The target was the twitching motility protein PilT from Eubacteriales.

Target sequence: MVKLIMGAAGTGKTKTIIDLVNAAVKEEKGSVVCIAKGDKLKFDISHDARLINVKDYAIDSYPTLLGFVAGLHAGNYDISKVYVDALYKIVDSKDASDAEKFLLDLDAFSAKHSVDFVIALSEESIPATDVMKKYL

Starting minibinder sequence: EPDMMAGKKYTKAELKEIMNQLAEGIERLEDVIKKETKPQVLKFYKEQLRQAQIQYRQAERQYNQ

Backbone model:
């Protein structure tokens, strides 16, 4: 399953991601991963979750992010939940159709491998499309 | 280096499924390593390959006990 958290900057999306990650590590049998740009979440995320700073891996595009998620799962079969904070800061693209394709590809991956995704993104950068609304 | 198998008890059926998923992941990682040209992504794939191989050997040891 893929789920979006959308809203304007300052509407609590990052806090929602932090709260969800910290709750998930207490409830999940599988491993929990949080993907973000920079280290702003470092002091808020439980040590039981794996926090990944995309800057450490030069991730800056949708194809690279999808390949990274696939590679991460291949090396860690018991990953069950992946949280992505601030998608539009990770991928520097304003193209809504690129974001839609990424979400559709990620949804197919989620169904094949039984991995749940929760993705936070800003409506101010790209307004919610009909495709994106399916994941709200 | 955390041992993801440490302290967990698995049935033989569960260990077989774990080994099957790890073998598939190892094959996929080997394929993408051949094609990847960005050094940071290549380093990441190689690290994931090492982790998958370690986990496979750990699962195999438990399966054969």
């Amino acid at each position: 399953m893929v789920k979006l958290i959308m809203g304007a900057a300052g509407t609590g999306k990052t806090k929602t991601i932090i709260d969800l990650v910290n709750a998930a590590v207490k409830e999940e049998k599988g491993s929990v991963v949080c993907i973000a740009k920079g280290d702003k979440l470092k002091f808020d995320i439980s040590h039981d979750a794996r926090l990944i700073n995309v800057k450490d891996y030069a991730i800056d595009s949708y194809p690279t992010l999808l390949g990274f998620v696939a590679g991460l799962h291949a090396g860690n079969y018991d990953i069950s939940k992946v949280y992505v904070d601030a998608l539009y800061k990770i991928v520097d693209s304003k193209d809504a159709s690129d974001a839609e394709k990424f979400l559709l590809d990620l949804d197919a991956f989620s169904a094949k491998h039984s991995v749940d995704f929760v993705i936070a993104l800003s409506e101010e950068s790209i307004p919610a499309t009909d495709v994106m609304k399916k994941y709200l | 280096e955390p041992d993801m198998m440490a302290g967990k008890k698995y049935t033989k059926a569960e260990l077989k499924e774990i080994m099957n998923q790890l073998a598939e992941g190892i094959e996929r990682l080997e394929d993408v390593i051949k094609k990847e040209t960005k050094p940071q992504v290549l380093k990441f794939y190689k690290e994931q390959l090492r982790q998958a191989q370690i986990q496979y050997r750990q699962a195999e040891r438990q399966y054969n006990q």

Every structure and outcome here reflects a computer prediction of the interface, and none was measured in a laboratory.

## Trial 1: Leucine at position 44

With F44→L, in its second helix, the binder was predicted to bind worse than the starting design. Neither version could be placed reliably on the target, so there were no contacts to compare. Leucine kept the position hydrophobic but gave up the broad, flat ring of phenylalanine, which may have been a useful packing surface. The starting design remained the running best.

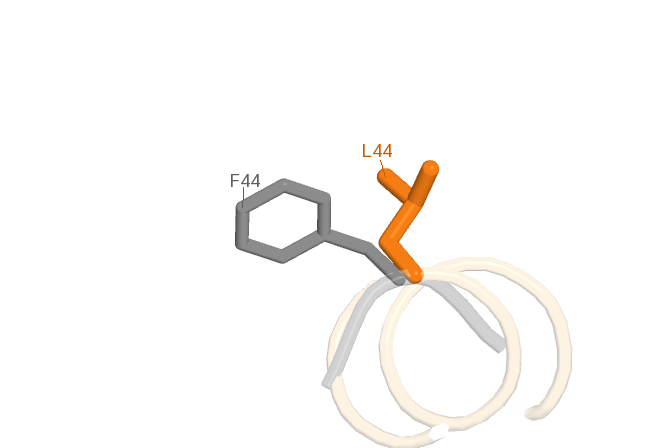
F44→L with the old binder laid onto the new pose, the old side chain in gray and the new one in orange; target residues, blue in close-ups, are too distant to be drawn here. In every panel, a dashed line is a polar contact in that particular model; the text follows the consensus of the predictions, so the two can differ.

## Trial 2: Positions 5 and 8 together

The modelled interface deteriorated with M5→R/K8→I, both in the loop near the binder's N terminus. One replacement put a positive charge where a flexible hydrophobic side chain had been, and the other swapped a positive charge for a branched hydrocarbon. The binder's placement was uncertain before and after, so contacts could not explain the loss, and neither replacement could be singled out. Both were dropped.

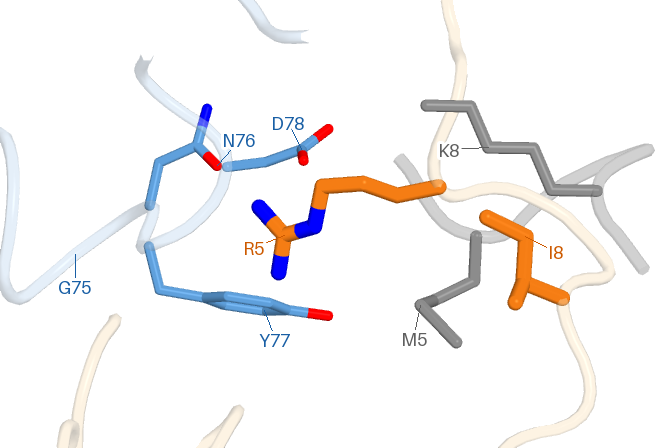
The binder's M5→R/K8→I replacements, shown with target residues G75, N76, Y77 and D78.

## Trial 3: Tyrosine at position 5

M5→Y, alone in the same loop, left predicted binding about the same. Tyrosine is more rigid than methionine and carries a hydroxyl group, but both offer a sizeable nonpolar surface. The variant still had no well-defined position on the target, so the tie said little about what this site preferred. The running best kept M5.

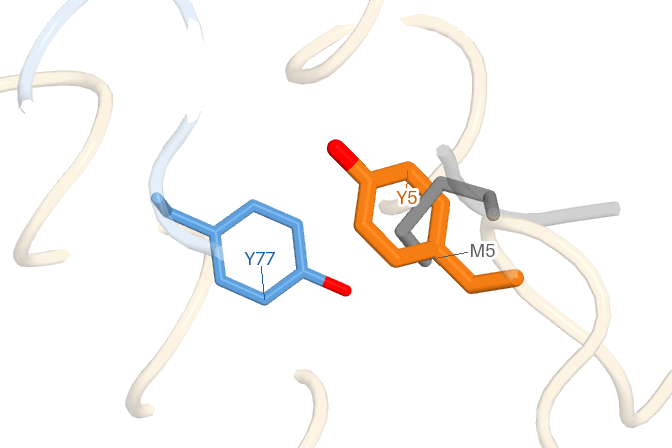
M5→Y and the target's Y77, with the old binder superimposed on the new pose.

## Trial 4: Phenylalanine at position 29

L29→F, in the binder's first helix, was predicted to bind worse and was set aside. The side chain stayed hydrophobic while becoming larger and less adaptable in shape. The ring may have fitted poorly against the target or the binder's other helix, but no dependable contacts were available to test either idea.

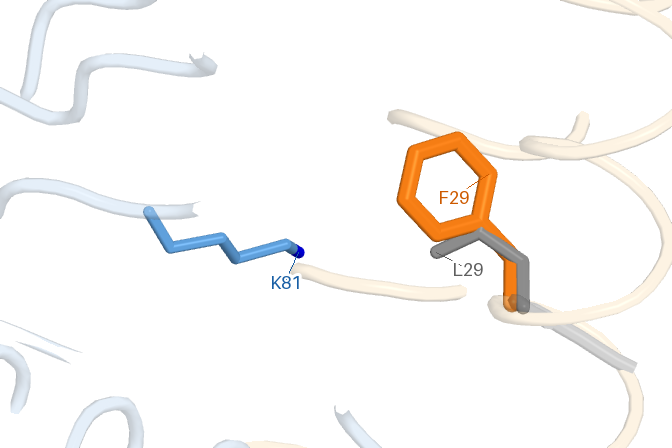
L29→F and the target's K81, with the old binder overlaid on the new pose.

## Trial 5: Tyrosine at position 44

F44→Y made the modelled interface deteriorate. This replacement in the second helix preserved the aromatic ring and added only a hydroxyl, a group that is costly to bury without a hydrogen-bond partner. The docking again remained unresolved. Since leucine had also lost here, the position seemed to prefer a side chain that was both aromatic and nonpolar, and F44 stayed.

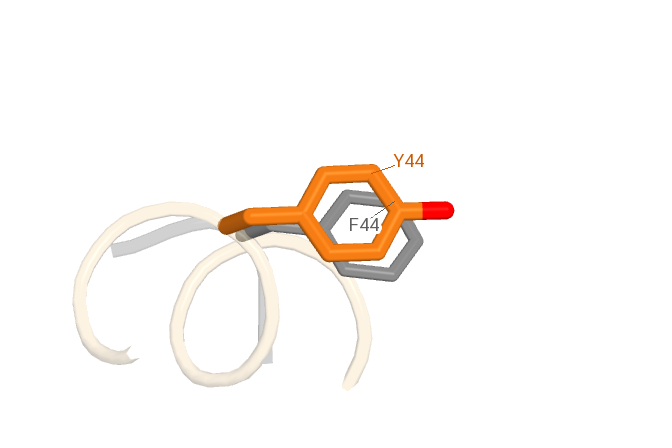
F44→Y with the old binder laid onto the new pose and no target residue near enough to draw.

## Trial 6: Tyrosine at position 55

Farther along the binder's second helix, Q55→Y gave worse predicted binding. Glutamine's flexible side chain ends in an amide that can donate and accept hydrogen bonds, whereas tyrosine holds its polar group at the tip of a bulky ring. With neither design settling into a trustworthy pose, the cause stayed unclear. The starting design was still the running best.

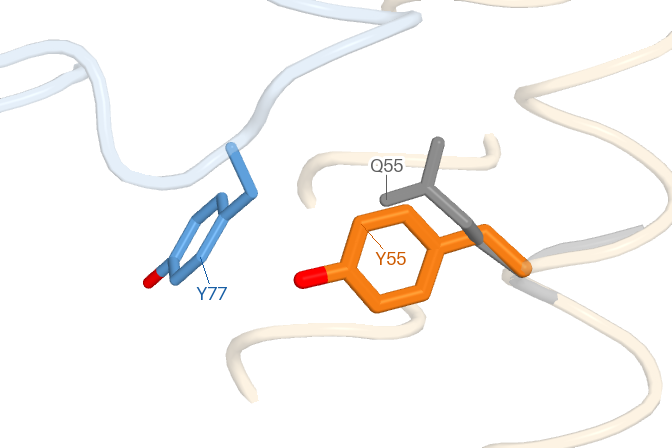
Q55→Y and the target's Y77, with the old binder aligned to the new pose.

## Trial 7: Leucine at position 41

With V41→L, near the start of the second helix, the design was predicted to bind far better. The binder now took up a well-defined position, in which L41 rested against the target's Y57.

Leucine reaches one carbon farther than valine, which may have let it meet the tyrosine ring. It also suits a helix better, because valine branches immediately beside the backbone. Either effect, or both, could explain why so small a chemical change mattered so much. This variant became the running best, and L41 was carried forward.

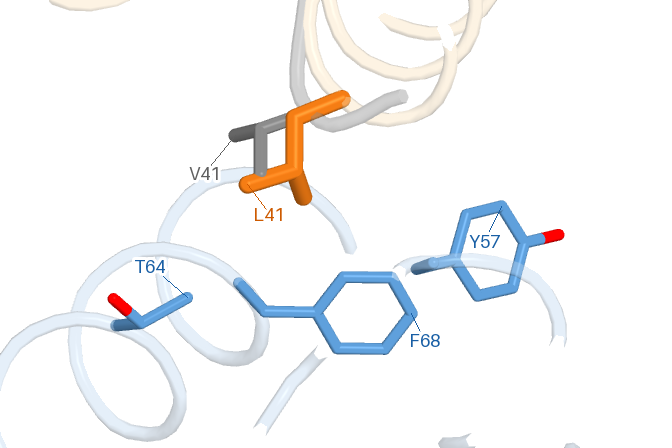
V41→L in the binder, shown with target residues Y57, T64 and F68.

## Trial 8: Glutamate at position 25

The modelled interface deteriorated sharply with G25→E, in the binder's first helix. In the running best, G25 had only grazed the target's A74, and with glutamate the binder could no longer be placed reliably. Having no side chain, glycine allows a helix to come very close to another surface. Glutamate probably crowded that space while bringing a charge toward a nonpolar methyl group. G25 was retained.

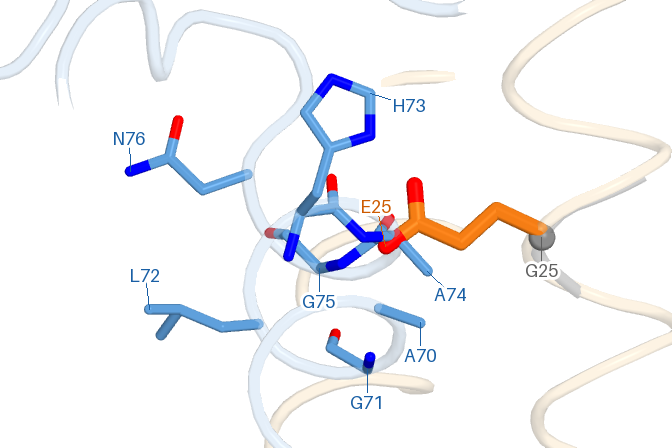
G25→E with the variant laid onto the earlier design's pose, beside the target stretch from A70 to N76.

## Trial 9: Positions 10 and 25 together

Y10→H/G25→Y was predicted to bind far worse than the running best. Position 10, in the binder's N-terminal loop, made no consistent target contact as either tyrosine or histidine. On the first helix, G25's glancing contact with the target's A74 gave way to a different pose, in which Y25 lay against the target's P127 and L136.

New hydrophobic contacts were therefore no guarantee of progress. A plausible reading was that tyrosine, like glutamate, could not fit the original arrangement, although a contribution from Y10→H could not be excluded. Neither replacement was kept.

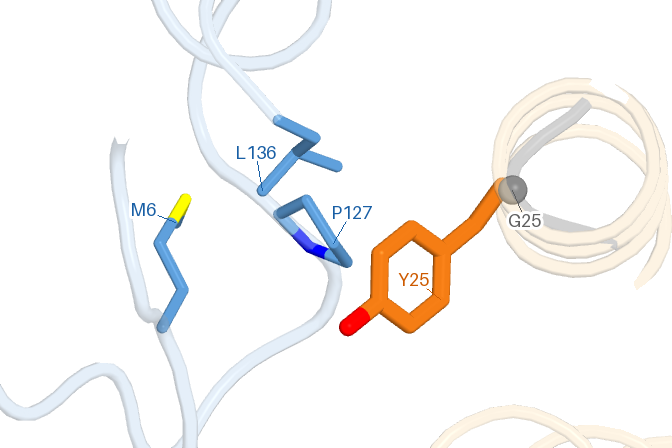
G25→Y with target residues M6, P127 and L136, the old binder superimposed on the new pose.

## Trial 10: Positions 44 and 48 together

F44→A/Q48→H, a turn apart on the second helix, caused a large deterioration of the modelled interface. The binder's F44 had nestled among the target's Y57, F68, G71 and L72, while Q48 had lain along the target's G71 and G75. The variant had no dependable pose.

Alanine's methyl group could hardly fill the hydrophobic space left by a phenyl ring, and histidine may have followed the glycine surface less easily than flexible glutamine. The share of each replacement was unknown, and the running best stood.

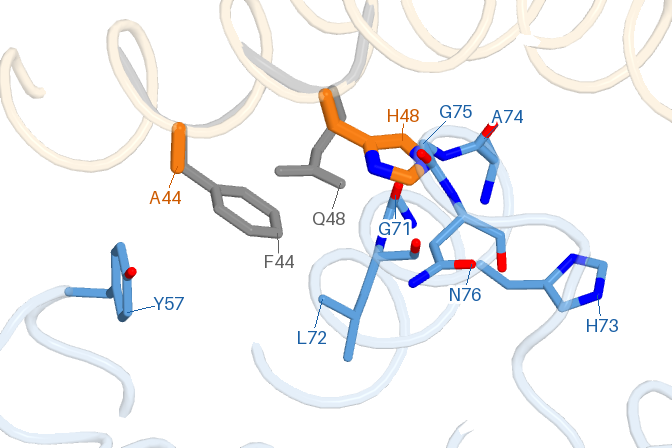
F44→A/Q48→H with the variant placed on the earlier design's pose, showing the target's Y57 and G71 through N76.

## Trial 11: Positions 24 and 44 together

Predicted binding was far worse with E24→Q/F44→H. On the binder's first helix, E24 had formed a salt bridge with the target's K112, and on the second, F44 had occupied the hydrophobic patch around the target's Y57 and F68. After the replacements, the binder's position became uncertain.

Glutamine kept roughly the shape of glutamate but lacked its charge, and histidine offered a smaller, more polar ring than phenylalanine. Either could have hurt, though the result agreed with the losses in the other variants lacking F44. The pair was discarded.

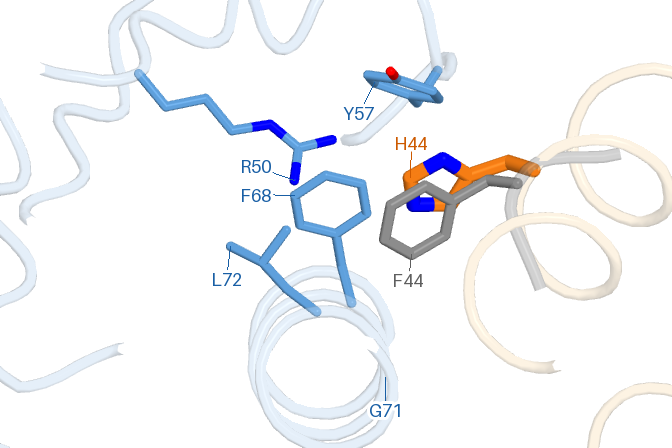
F44→H with the variant overlaid on the earlier design's pose, among target residues R50, Y57, F68, G71 and L72.

## Trial 12: Phenylalanine at position 28

The modelled interface improved with R28→F, in the binder's first helix. R28 had held its positive charge near that of the target's K112. F28 instead lay across the target's G67, A70 and G71, and elsewhere the binder's Q48 gained a hydrogen bond to the target's N76.

The replacement probably helped both by removing repulsion and by adding packing. Glycines and alanines leave a shallow, exposed face on a helix, which a flat aromatic ring can cover well. The design carrying L41 and F28 became the running best.

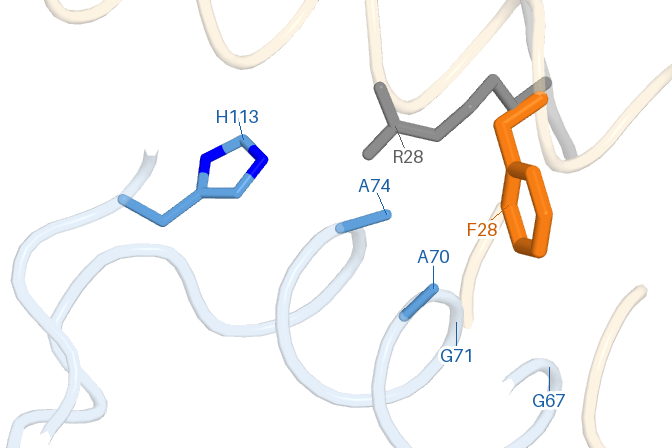
R28→F in the binder, shown with target residues G67, A70, G71, A74 and H113.

## Trial 13: Positions 17 and 51 together

E17→R/Q51→L was predicted to bind better. Position 17, on the binder's first helix, had no lasting target contact with either charge. Position 51, on the second helix, sat against the target's G75 both before and after. Elsewhere, the binder's Y10 began to pack with the target's Y77, and the binder's Q21 gained packing and a hydrogen bond with the target's H73.

Leucine may have been a better cover for glycine than a polar amide, while the charge reversal may have acted indirectly through the binder's own structure. Neither was tried alone, so the credit belonged to the pair. Both joined L41 and F28 in the running best.

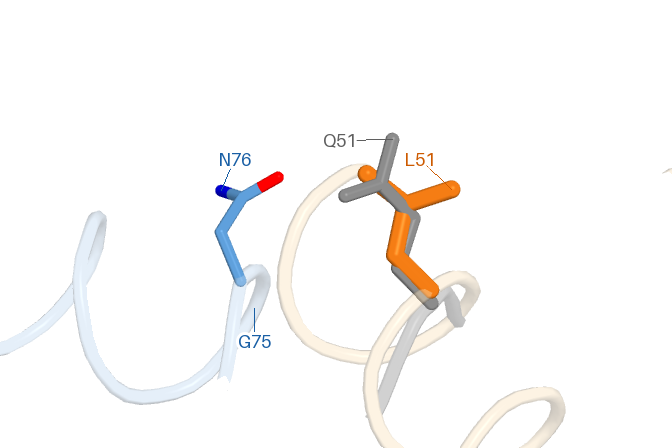
Q51→L in the binder, shown with the target's G75 and N76.

## Trial 14: Tyrosine at position 41

L41→Y left predicted binding essentially unchanged. Near the start of the binder's second helix, L41 had been touching the target's Y57 and T64. Y41 kept the T64 contact but leaned on the target's A58 in place of Y57, and formed a hydrogen bond to the A58 backbone.

Meanwhile, the binder's K38 lost its own hydrogen bond to that backbone and its salt bridge with the target's D60, and the binder's F28 lost contact with the target's G71. The gains and losses seemed to cancel, showing why a new hydrogen bond has to be weighed against what it displaces. The running best kept L41.

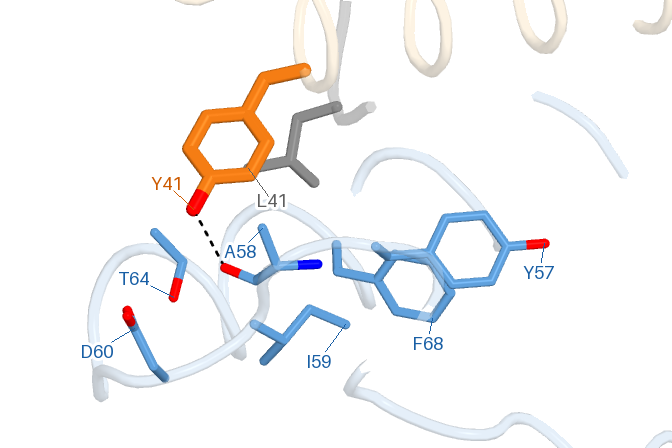
L41→Y in the binder, with target residues Y57, A58, I59, D60, T64 and F68.

## Trial 15: Positions 18 and 52 together

With I18→R/A52→Q, one in each binder helix, the modelled interface deteriorated greatly. R18 lay against the target's Y77, as I18 had. Where A52 had only brushed the target's A74 and G75, Q52 pressed against both and formed a hydrogen bond to the A74 backbone. The binder's Q21 also gained packing and a backbone hydrogen bond with Y77, and its L41 reached the target's F68.

Against these gains, the binder's M5 and Y10 both lost their packing with Y77, and Y10 lost its hydrogen bond to that residue too. The loop's hold on the tyrosine may have been worth more than the additions, or a charge and an amide may have been costly to bury. The two replacements could not be judged separately, and both were dropped.

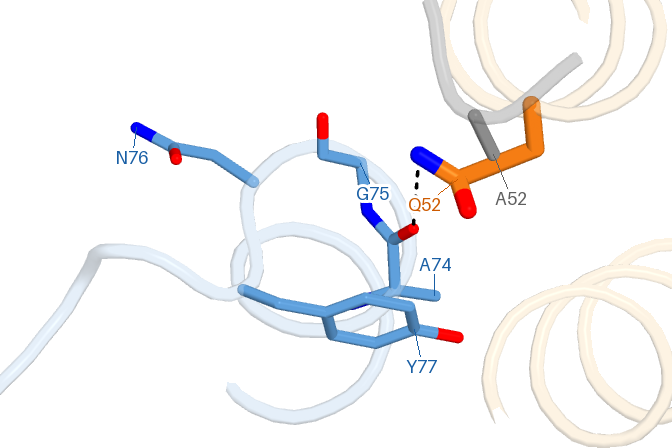
A52→Q in the binder, beside target residues A74, G75, N76 and Y77.

## Trial 16: Positions 48 and 52 together

The variant with Q48→S/A52→M, both on the second helix, was predicted to bind far worse. The binder's Q48 had covered the target's G71 and G75 and hydrogen-bonded to its N76, while A52 had made light contact with the target's A74 and G75. No reliable placement survived the replacements.

Serine was probably too short to do glutamine's job, and methionine may have been too large for alanine's space. Both trials that enlarged position 52 had fared badly, which suggested a size limit, but each included another replacement. The running best was unchanged.

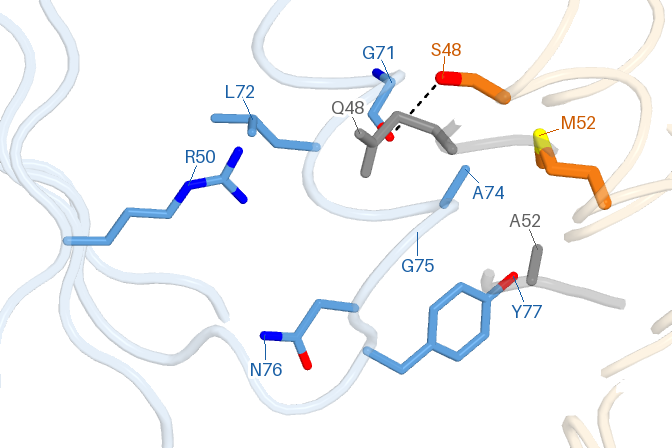
Q48→S/A52→M with the variant laid onto the earlier design's pose, showing target residues including G71, A74, G75, N76 and Y77.

## The overall best design

The best design came from trial 13 and carried E17→R/R28→F/V41→L/Q51→L. It was predicted to bind far better than the starting design, and its interface was modelled with confidence.

Final sequence: EPDMMAGKKYTKAELKRIMNQLAEGIEFLEDVIKKETKPQLLKFYKEQLRLAQIQYRQAERQYNQ

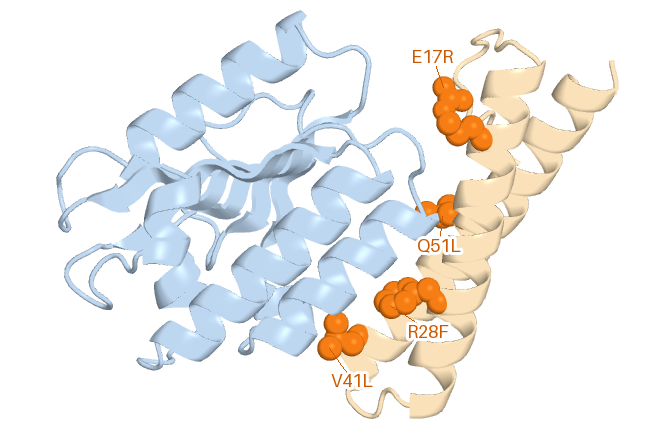
The whole final complex, with the target in pale blue, the binder in pale orange and the side chains that differ from the start as orange spheres.

## What the predictions favored

The predictions favored close, largely nonpolar coverage of the target's helical face from T64 to G75 and the neighboring Y57. On the binder, that meant leucine rather than valine at 41, with tyrosine doing about as well as leucine. It also meant phenylalanine at 44 against the target's Y57, F68, G71 and L72, and phenylalanine at 28 over its G67, A70 and G71. The binder's L29 and L51 extended this cover to the target's A74 and G75, while its M5, Y10, I18, L22 and Q55 gathered around the target's Y77.

Polar side chains completed the preferred interface. The binder's E24 and K38 formed salt bridges with the target's K112 and D60, and its Q21 and Q48 hydrogen-bonded to the target's H73 and N76. Its Y45 and Q55 bonded to the target's backbone.

The results argued against a positive side chain at binder position 28 near the target's K112, and against anything smaller or more polar than phenylalanine at 44. They also favored keeping glycine at 25 and, less certainly, alanine at 52, where the binder passed close to the target's A74 and seemed to have little room for bulk.